The binder covers a stretch of β-sheet and the neighboring loops on a site-specific, adenine-specific DNA methyltransferase. Methionine, isoleucine and aromatic side chains make much of this surface hydrophobic, with charged residues around it. The binder is a 94-residue minibinder.

Target sequence: MDVNDTVDAVGFDFIQAPTVECKYFIDDKKGQLELGRGTKDCVIKIEKFESKIISRKPLEFANLETLSMVMLDYDFNGEAFDLDEVFYAEELKKNGYEVRFAEDKVKRQIMVIYIDIFGNEKREIKILSDFNGKRKKVLEK

Starting binder sequence: MRFIFNELKVKNGAVVATAIDEDDPGKIRKVVYDKKKNKILKMFFFDYDTGTILEVNEEFELGNKDRIFKVKADDYDIILFYKASKKKLVVTMS

Structure prediction before any mutation:
């Protein structure tokens, strides 16, 4: 009997990474009075976030409802995550689920970790050239 | 009930640790720990059998001494024991 088969069956029911779909773009609007900076912002617009949970009691969630936090390492070395900034979903919700940070923070590559309310995580590695999407909608201030 | 935490490989940043209840391994626990600040940023508890979800949204400073934290949930209390000499967090539910 394969020990991995037994462990996988139990673990599989509640240890699955969420599904994440995002848009990645550069926002070159600095807001002259707001920031006074000369830098651009990287934006991760989270469009889909769905947890994969199977429990004895059926659970259903709307899109984005189970997002808890997003963690970034702005200079990921490829081996170990070194937390630089954390974004909590309650704060993200107020801004249309946009994770926003200055472009000049990004070194060679970043690691982004999305964590759901169950503690399951989805990891991705991005480089600056990945932020090449088109901005779909901008609220004027 | 007792949880054992395994630290993920970390240089100077946060550690994402998964705690498993030794008495009920079907419950998933996770603690997000900022090693540089010696602070818990968030804790996650999920009861697979009842579908109960607990998310602790307040940060806890661990300090350089053994610490006992009591976190109130809807149906039960969660007690964390931080062993400073081991830099290890043990979580129990009562």
């Amino acid at each position: 009997m394969d020990v991995n088969d037994t462990v996988d069956a139990v673990g599989f029911d509640f240890i699955q990474a969420p599904t994440v779909e995002c848009k990645y773009f550069i926002d070159d609007k600095k807001g002259q009075l707001e920031l006074g900076r000369g830098t651009k912002d990287c934006v991760i617009k989270i469009e889909k976030f769905e947890s994969k949970i199977i429990s004895r009691k059926p659970l259903e969630f709307a899109n984005l409802e189970t997002l808890s936090m997003v963690m970034l390492d702005y200079d990921f070395n490829g081996e170990a995550f070194d937390l630089d900034e954390v974004f909590y979903a309650e704060e993200l919700k107020k801004n249309g689920y946009e994770v926003r940070f200055a472009e000049d923070k990004v070194k060679r590559q970043i690691m982004v970790i999305y964590i759901d309310i169950f503690g399951n995580e989805k990891r991705e590695i991005k480089i600056l050239s990945d932020f090449n999407g088109k901005r779909k909608k901008v609220l004027e201030k | 009930m007792r949880f054992i935490f395994n630290e993920l490989k970390v240089k100077n940043g946060a550690v994402v640790a998964t705690a498993i209840d030794e008495d009920d391994p079907g419950k998933i626990r996770k603690v997000v720990y900022d090693k540089k600040k010696n602070k818990i940023l968030k804790m996650f508890f999920f009861d697979y059998d009842t579908g109960t979800i607990l998310e602790v949204n307040e940060e806890f400073e661990l300090g350089n001494k053994d610490r006992i934290f009591k976190v109130k949930a809807d149906d039960y209390d969660i007690i964390l024991f931080y062993k400073a000499s081991k830099k290890k967090l043990v979580v129990t539910m009562s």

Every structure and binding outcome here comes from computational prediction, not measurement. Each variant is built from and compared with the template, meaning the best design up to that point. Replacements are always in the binder.

## Variant 1: K42A, F46Y, E55D

K42 and E55 both hydrogen-bond to target S68, with K42 also lying against target M69 and Y88, and E55 against I117. F46 contacts target I53, S55, L59 and F118. With all three replacements in place, predicted binding falls, and the model cannot place the binder reliably. Shortening both partners of S68 or adding a hydroxyl near hydrophobic residues could be responsible, but the effects cannot be separated.

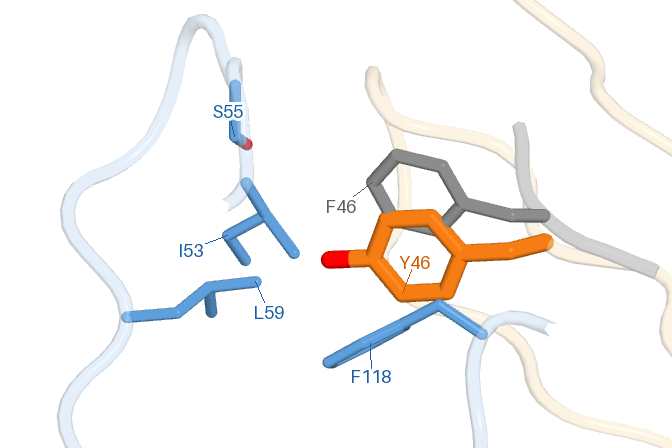
F46Y beside target I53, S55, L59 and F118, with the old side chain in gray, the new one in orange and target residues in blue. Each close-up shows one of several predicted models, with close polar atoms joined by dashes; the text goes by what most predictions agree on, which may be fewer bonds.

## Variant 2: I28R

I28, on a binder strand, only grazes target F118. In the computational screen, I28R is predicted to weaken binding sharply. No dependable pose emerges. So small a contact hardly explains the loss, though a long, charged side chain may suit the hydrophobic surroundings of F118 poorly.

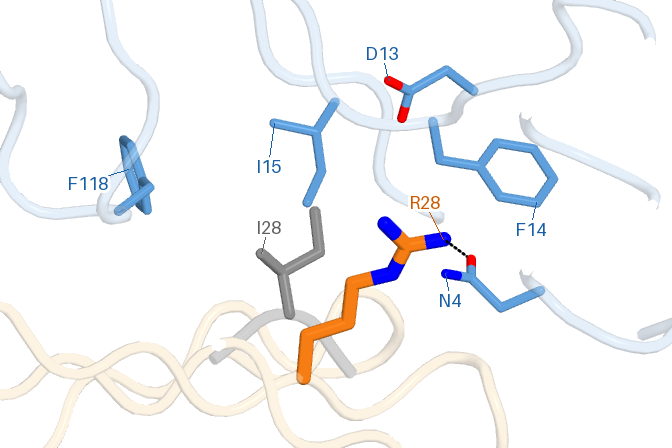
I28R with target N4, D13, F14, I15 and F118.

## Variant 3: E59Q

E59 sits in a binder loop, in marginal contact with target Y88. The modelled interaction between the target and the E59Q variant suffers, and the pose becomes uncertain. Glutamine keeps the size but drops the charge, so the carboxylate may matter, although the original contact offers little explanation.

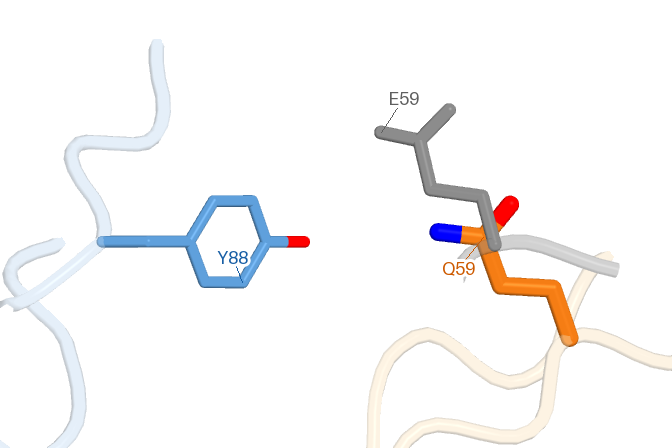
E59Q near target Y88.

## Variant 4: K30E

K30, on a binder strand, rests against target G119, hydrogen-bonds to its backbone and forms a salt bridge with target E121. Introduced into the template, K30E produces a large predicted loss in binding. The binder has no convincing placement. Glutamate cannot donate that hydrogen bond, and it probably repels E121.

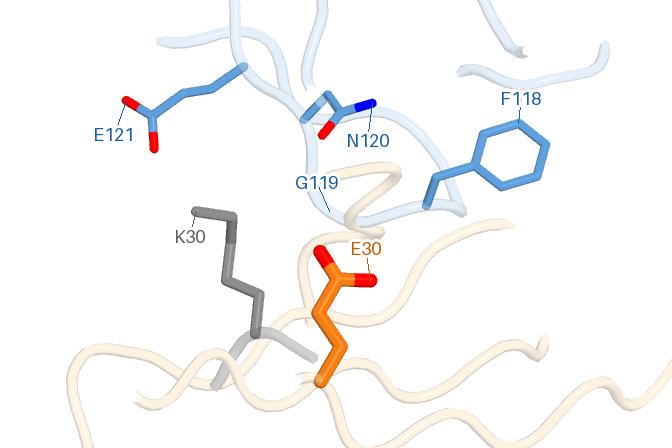
K30E laid onto the earlier design's pose, with target F118, G119, N120 and E121.

## Variant 5: K9L, I28M, K36V

K9 lies against target A80, and I28 brushes target F118. K36 forms a salt bridge with target D82 and a hydrogen bond to the backbone of target L83. Together, these changes hurt predicted binding badly, leaving no reliable pose. Removing two positive charges beside an acidic target loop is one possible cause, but no replacement can be singled out.

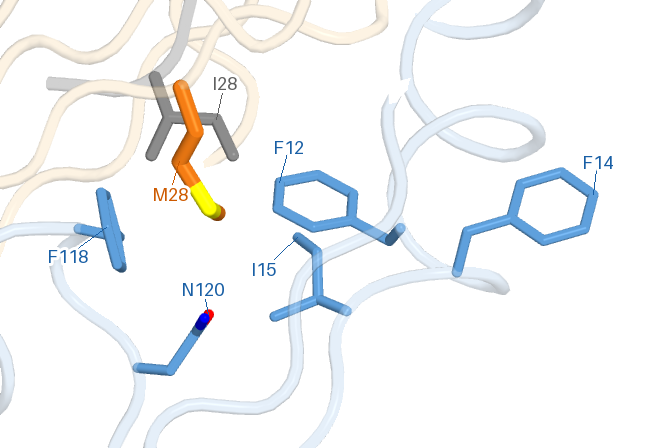
I28M with target F12, F14, I15, F118 and N120.

## Variant 6: L8G, K30I, I53L

L8 just reaches target R123, K30 bonds to target G119 and E121, and binder I53 nestles against target F61, I117 and F118. With these replacements in place, predicted binding falls steeply, and the arrangement of the complex is unresolved. Isoleucine cannot make the polar bonds of K30, but a floppier loop at position 8 or a changed shape at 53 could also contribute.

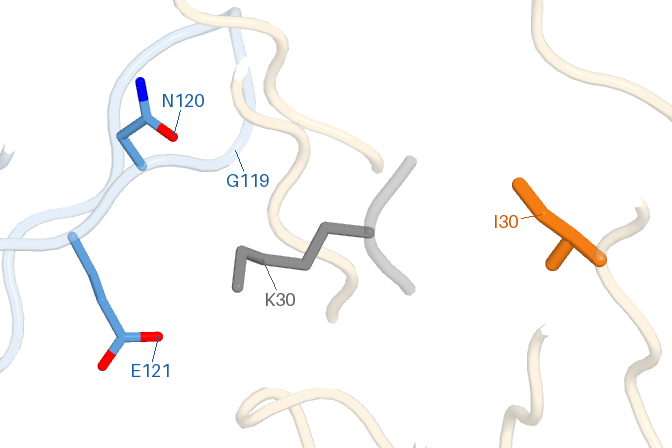
K30I laid onto the earlier design's pose, with target G119, N120 and E121.

## Variant 7: F44M

F44 extends from a binder strand into the middle of the site, touching target S68, M69, I115, I117, F118 and G119. The screen predicts that F44M weakens binding greatly. It yields no trustworthy pose. Methionine is also hydrophobic, so the likely loss is the broad, rigid ring, which fills this space as a thin, flexible chain cannot.

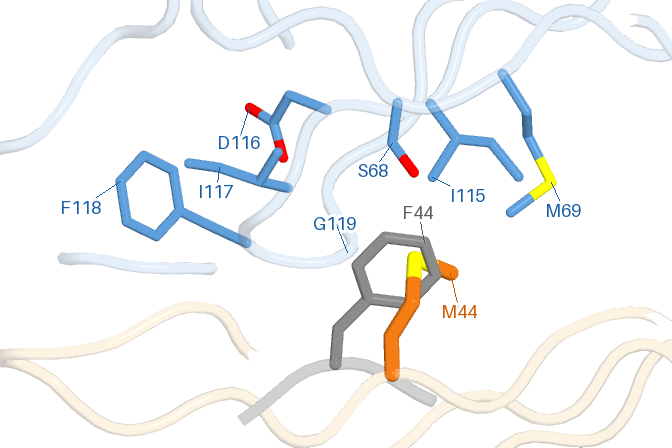
F44M with target S68, M69 and I115 through G119.

## Variant 8: K30R

This replacement exchanges the lysine bonded to target G119 and E121 for another basic residue. The predicted interaction between the target and the K30R variant suffers, though less than with K30E. The pose is again uncertain. Positive charge alone appears insufficient, and the bulkier guanidinium group may fit poorly against the target backbone.

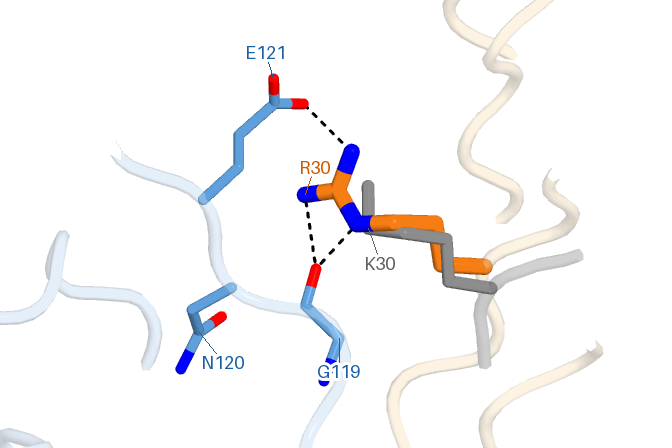
K30R with target G119, N120 and E121.

## Variant 9: I79T

I79 lies on a binder strand and has no persistent contact with the target. Introduced into the template, I79T produces a predicted gain in binding, and the variant becomes the new template.

T79 also stays off the target, but the pose shifts, and binder K36 gains a salt bridge with target D84. The binder gives up the backbone hydrogen bond from G13 to target D82, the contact of A14 with target L83, and the salt bridge from K30 to target E121. The benefit is presumably indirect, and these contacts do not account for it.

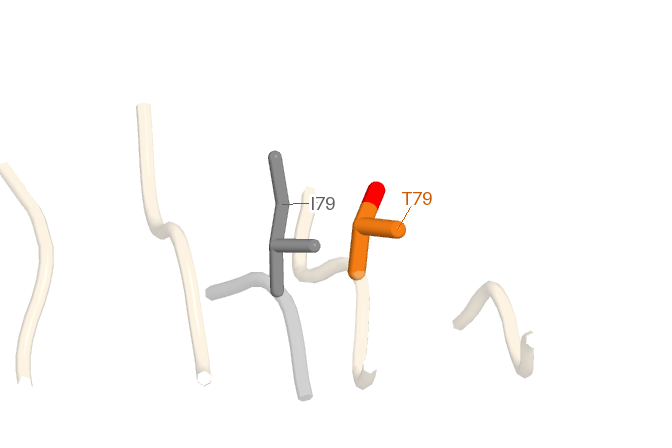
I79T, with no target residue close enough to be drawn.

## Variant 10: V32T

In the new template, V32 points from its strand toward target M69, M71 and I115. The V32T change hurts predicted binding severely, and no credible pose remains. Threonine has nearly the shape of valine, which suggests that the trouble is burying a hydroxyl among hydrophobic side chains.

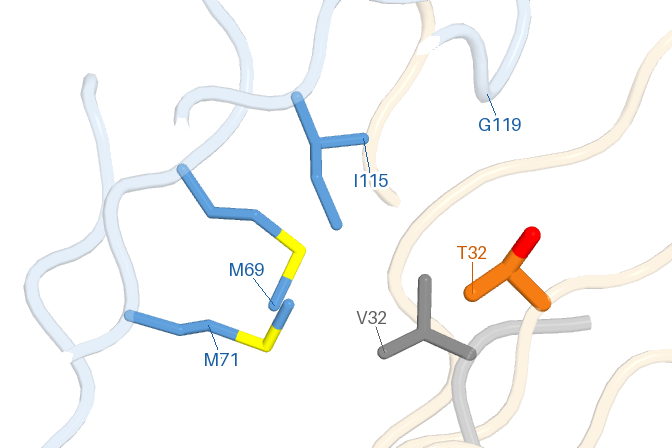
V32T laid onto the earlier design's pose, with target M69, M71, I115 and G119.

## Variant 11: K36E

K36, in a binder loop, now touches target D82 and forms salt bridges with both D82 and D84. With K36E in place, predicted binding stays about level, and the template keeps its lysine. E36 loses the bridges and sits near the like charge of D82. These pairings apparently contribute little, perhaps because water screens charges at the rim of the site.

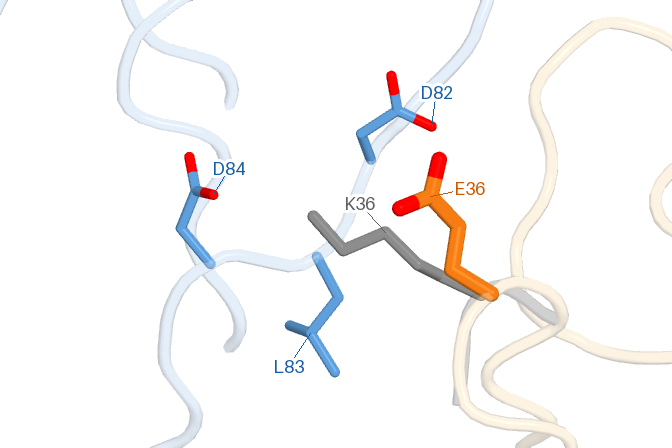
K36E with target D82, L83 and D84.

## Variant 12: D34E

D34, on a binder strand, rests against target L83. In the screen, D34E is predicted to weaken binding markedly. The binder cannot be positioned with confidence. The charge is unchanged, so the extra methylene may crowd L83 or push the carboxylate somewhere unfavorable.

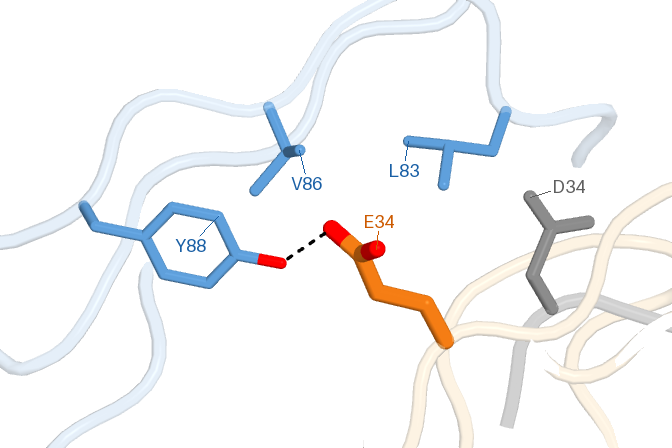
D34E with target L83, V86 and Y88.

## Variant 13: A14H, F46I, D49P

A14 lightly contacts target R123, F46 lies against target I53, L59 and F118, and D49 touches target R56 and forms a salt bridge with it. The modelled interaction between the target and this variant suffers heavily, with no clear pose. Losing the aromatic ring, losing the salt bridge and adding bulk at position 14 are all possible causes.

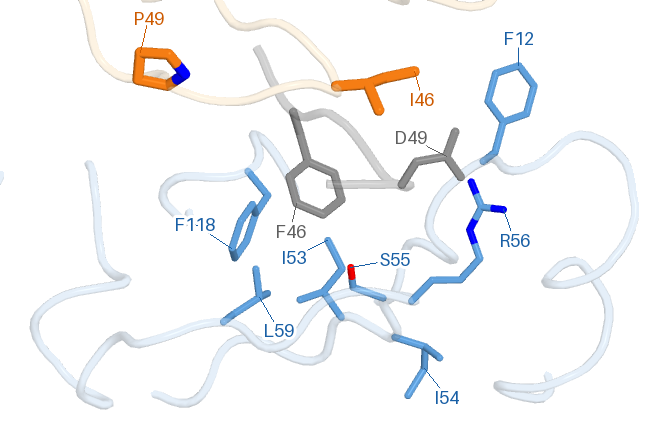
F46I and D49P with target F12, I53 through R56, L59 and F118.

## Variant 14: V32H, F44M, Y48W

V32 meets target M69, M71 and I115, while F44 meets target S68, I115 and I117 through G119. Y48 lies along target I54 through R56, and its backbone hydrogen-bonds to S55 and R56. Introduced into the template, the three produce a large predicted loss in binding, and no reliable pose is found. F44M alone was damaging earlier, and a polar histidine at 32 may add to that. Little can be concluded about Y48W.

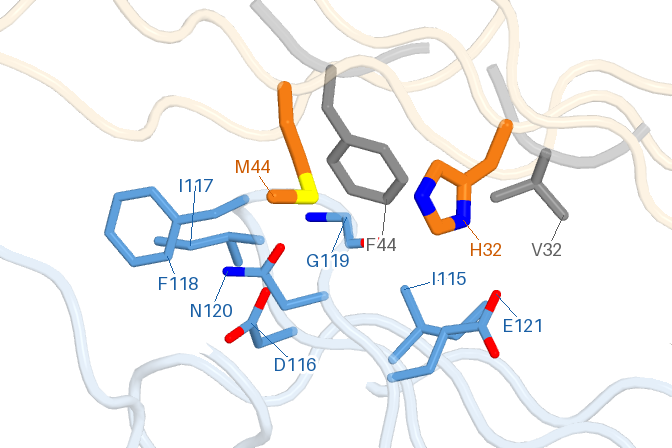
F44M and V32H laid onto the earlier design's pose, with target I115 through E121.

## Variant 15: A14L, K42D, F44V

A14 skims target R123, K42 hydrogen-bonds to target S68 and touches M69 and Y88, and F44 occupies the hydrophobic center. The combined change hurts predicted binding greatly and leaves the placement in doubt. Valine probably underfills the space of F44, and aspartate lacks the reach and charge of K42, but their shares are unknown.

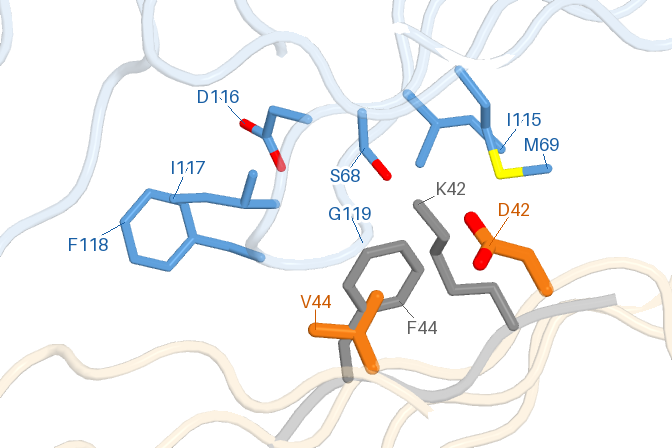
F44V and K42D laid onto the earlier design's pose, with target S68, M69 and I115 through G119.

## Variant 16: A14S, Y48P, E55Q

A14 has only its faint contact with target R123, and Y48 runs along target I54 through R56. E55 hydrogen-bonds to target S68 and touches I117. With these replacements in place, predicted binding rises, and all three enter the template.

S14 hydrogen-bonds to target E121. P48 loses the tyrosine's packing but keeps the backbone bonds to target S55 and R56, while Q55 preserves the contacts of E55. Elsewhere, binder V15 gains a contact with target I113 and a backbone bond to E121, binder L41 gains a backbone bond to target Y88, and K36 loses its bridge to target D84. Better anchoring of the loop around S14 is a plausible reason, though no replacement is tested alone.

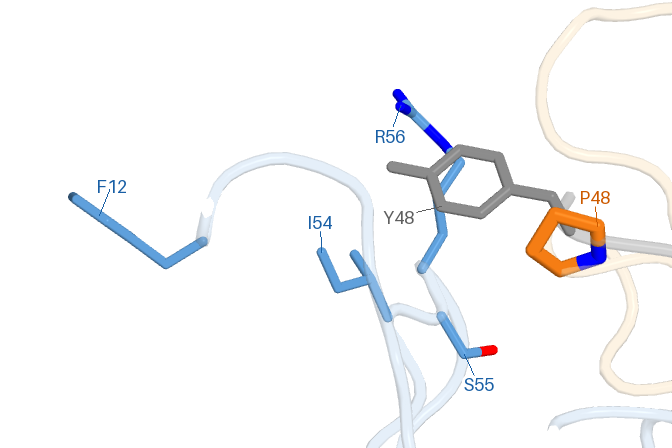
Y48P with target F12, I54, S55 and R56.

## Variant 17: N12E

N12, in the same binder loop as S14, makes only slight contact with target R123. The screen predicts that N12E strengthens binding, and the replacement is carried forward. E12 settles against target E79 despite their like charges. Binder G13 gains a backbone-to-backbone hydrogen bond with E79, while L41 loses its bond to target Y88. The new seating of the loop may outweigh the repulsion.

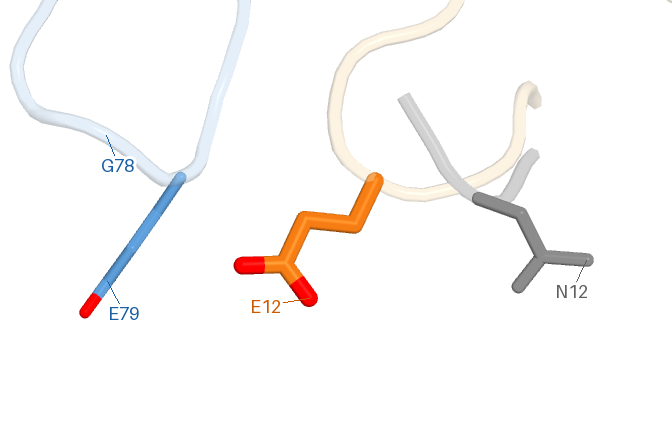
N12E with target G78 and E79.

## Variant 18: P25R

P25 sits in a binder loop with no lasting target contact. The predicted interaction between the target and the P25R variant suffers, so the proline stays. R25 makes no stable contact either. Binder K30 and L41 regain hydrogen bonds to target G119 and Y88, respectively, but E12 and G13 lose their contacts with target E79. Removing a rigid proline may alter how the binder sits.

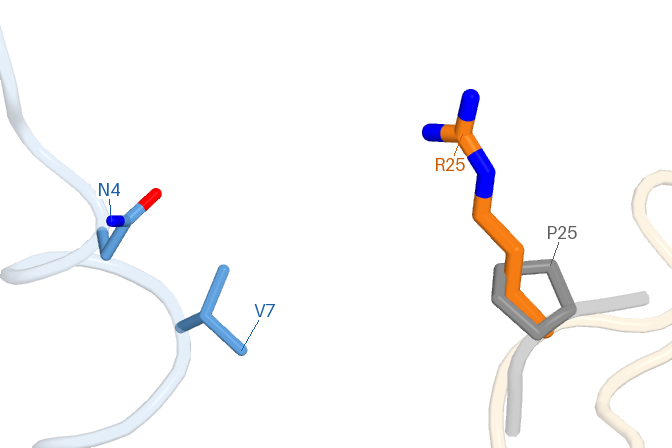
P25R with target N4 and V7.

## Variant 19: E22Y

E22 is another binder loop residue without a regular partner on the target. Introduced into the template, E22Y produces a predicted loss in binding and is not kept. Y22 gains no consistent contact. The bond from binder G13 to target E79 disappears, and E12 no longer sits close to that like charge. How position 22 causes this is unclear.

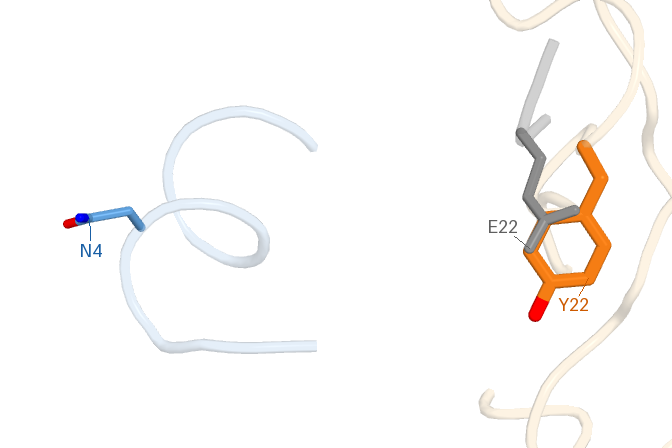
E22Y near target N4.

## The resulting design

The best design overall is variant 17, which carries N12E, A14S, Y48P, E55Q and I79T. Its predicted binding is far better than that of the starting design, and its interface is modelled with confidence.

Final binder sequence: MRFIFNELKVKEGSVVATAIDEDDPGKIRKVVYDKKKNKILKMFFFDPDTGTILQVNEEFELGNKDRIFKVKADDYDITLFYKASKKKLVVTMS

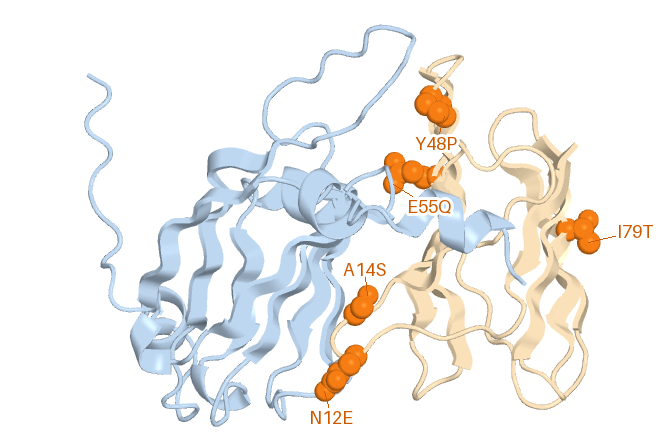
The final complex, with the target in pale blue, the binder in pale orange and the side chains that differ from the start as orange spheres.

## What the target wants

The predictions favor a closely fitted hydrophobic center. Binder position 44 calls for a phenylalanine ring against target I115, I117 and F118, and position 32 for a nonpolar valine against M69, M71 and I115. Binder V15, F46 and I53 extend this packing, though their individual importance is untested.

Around the center, the predictions favor lysine at 30 beside target G119 and N120, short aspartate at 34 against L83, and glutamate at 59, which ultimately hydrogen-bonds to Y88. Hydrogen-bonding side chains at 42 and 55 serve target S68. Backbone bonds secure the edges, from binder P48 to target S55 and R56, and from binder residues 13 to 16 to target E79, E121 and R123. Glutamate at 12 and threonine at 79 each improve predicted binding, and serine at 14 accompanies another gain. The charge at 36 appears to matter little.

The models argue against polar groups in the hydrophobic center, slimmer side chains at 44, arginine at 28 or 30, glutamate at 30 and a longer side chain at 34. They also favor keeping E22 and P25, since replacing even these non-contacting residues costs the backbone bond to target E79 and lowers predicted binding.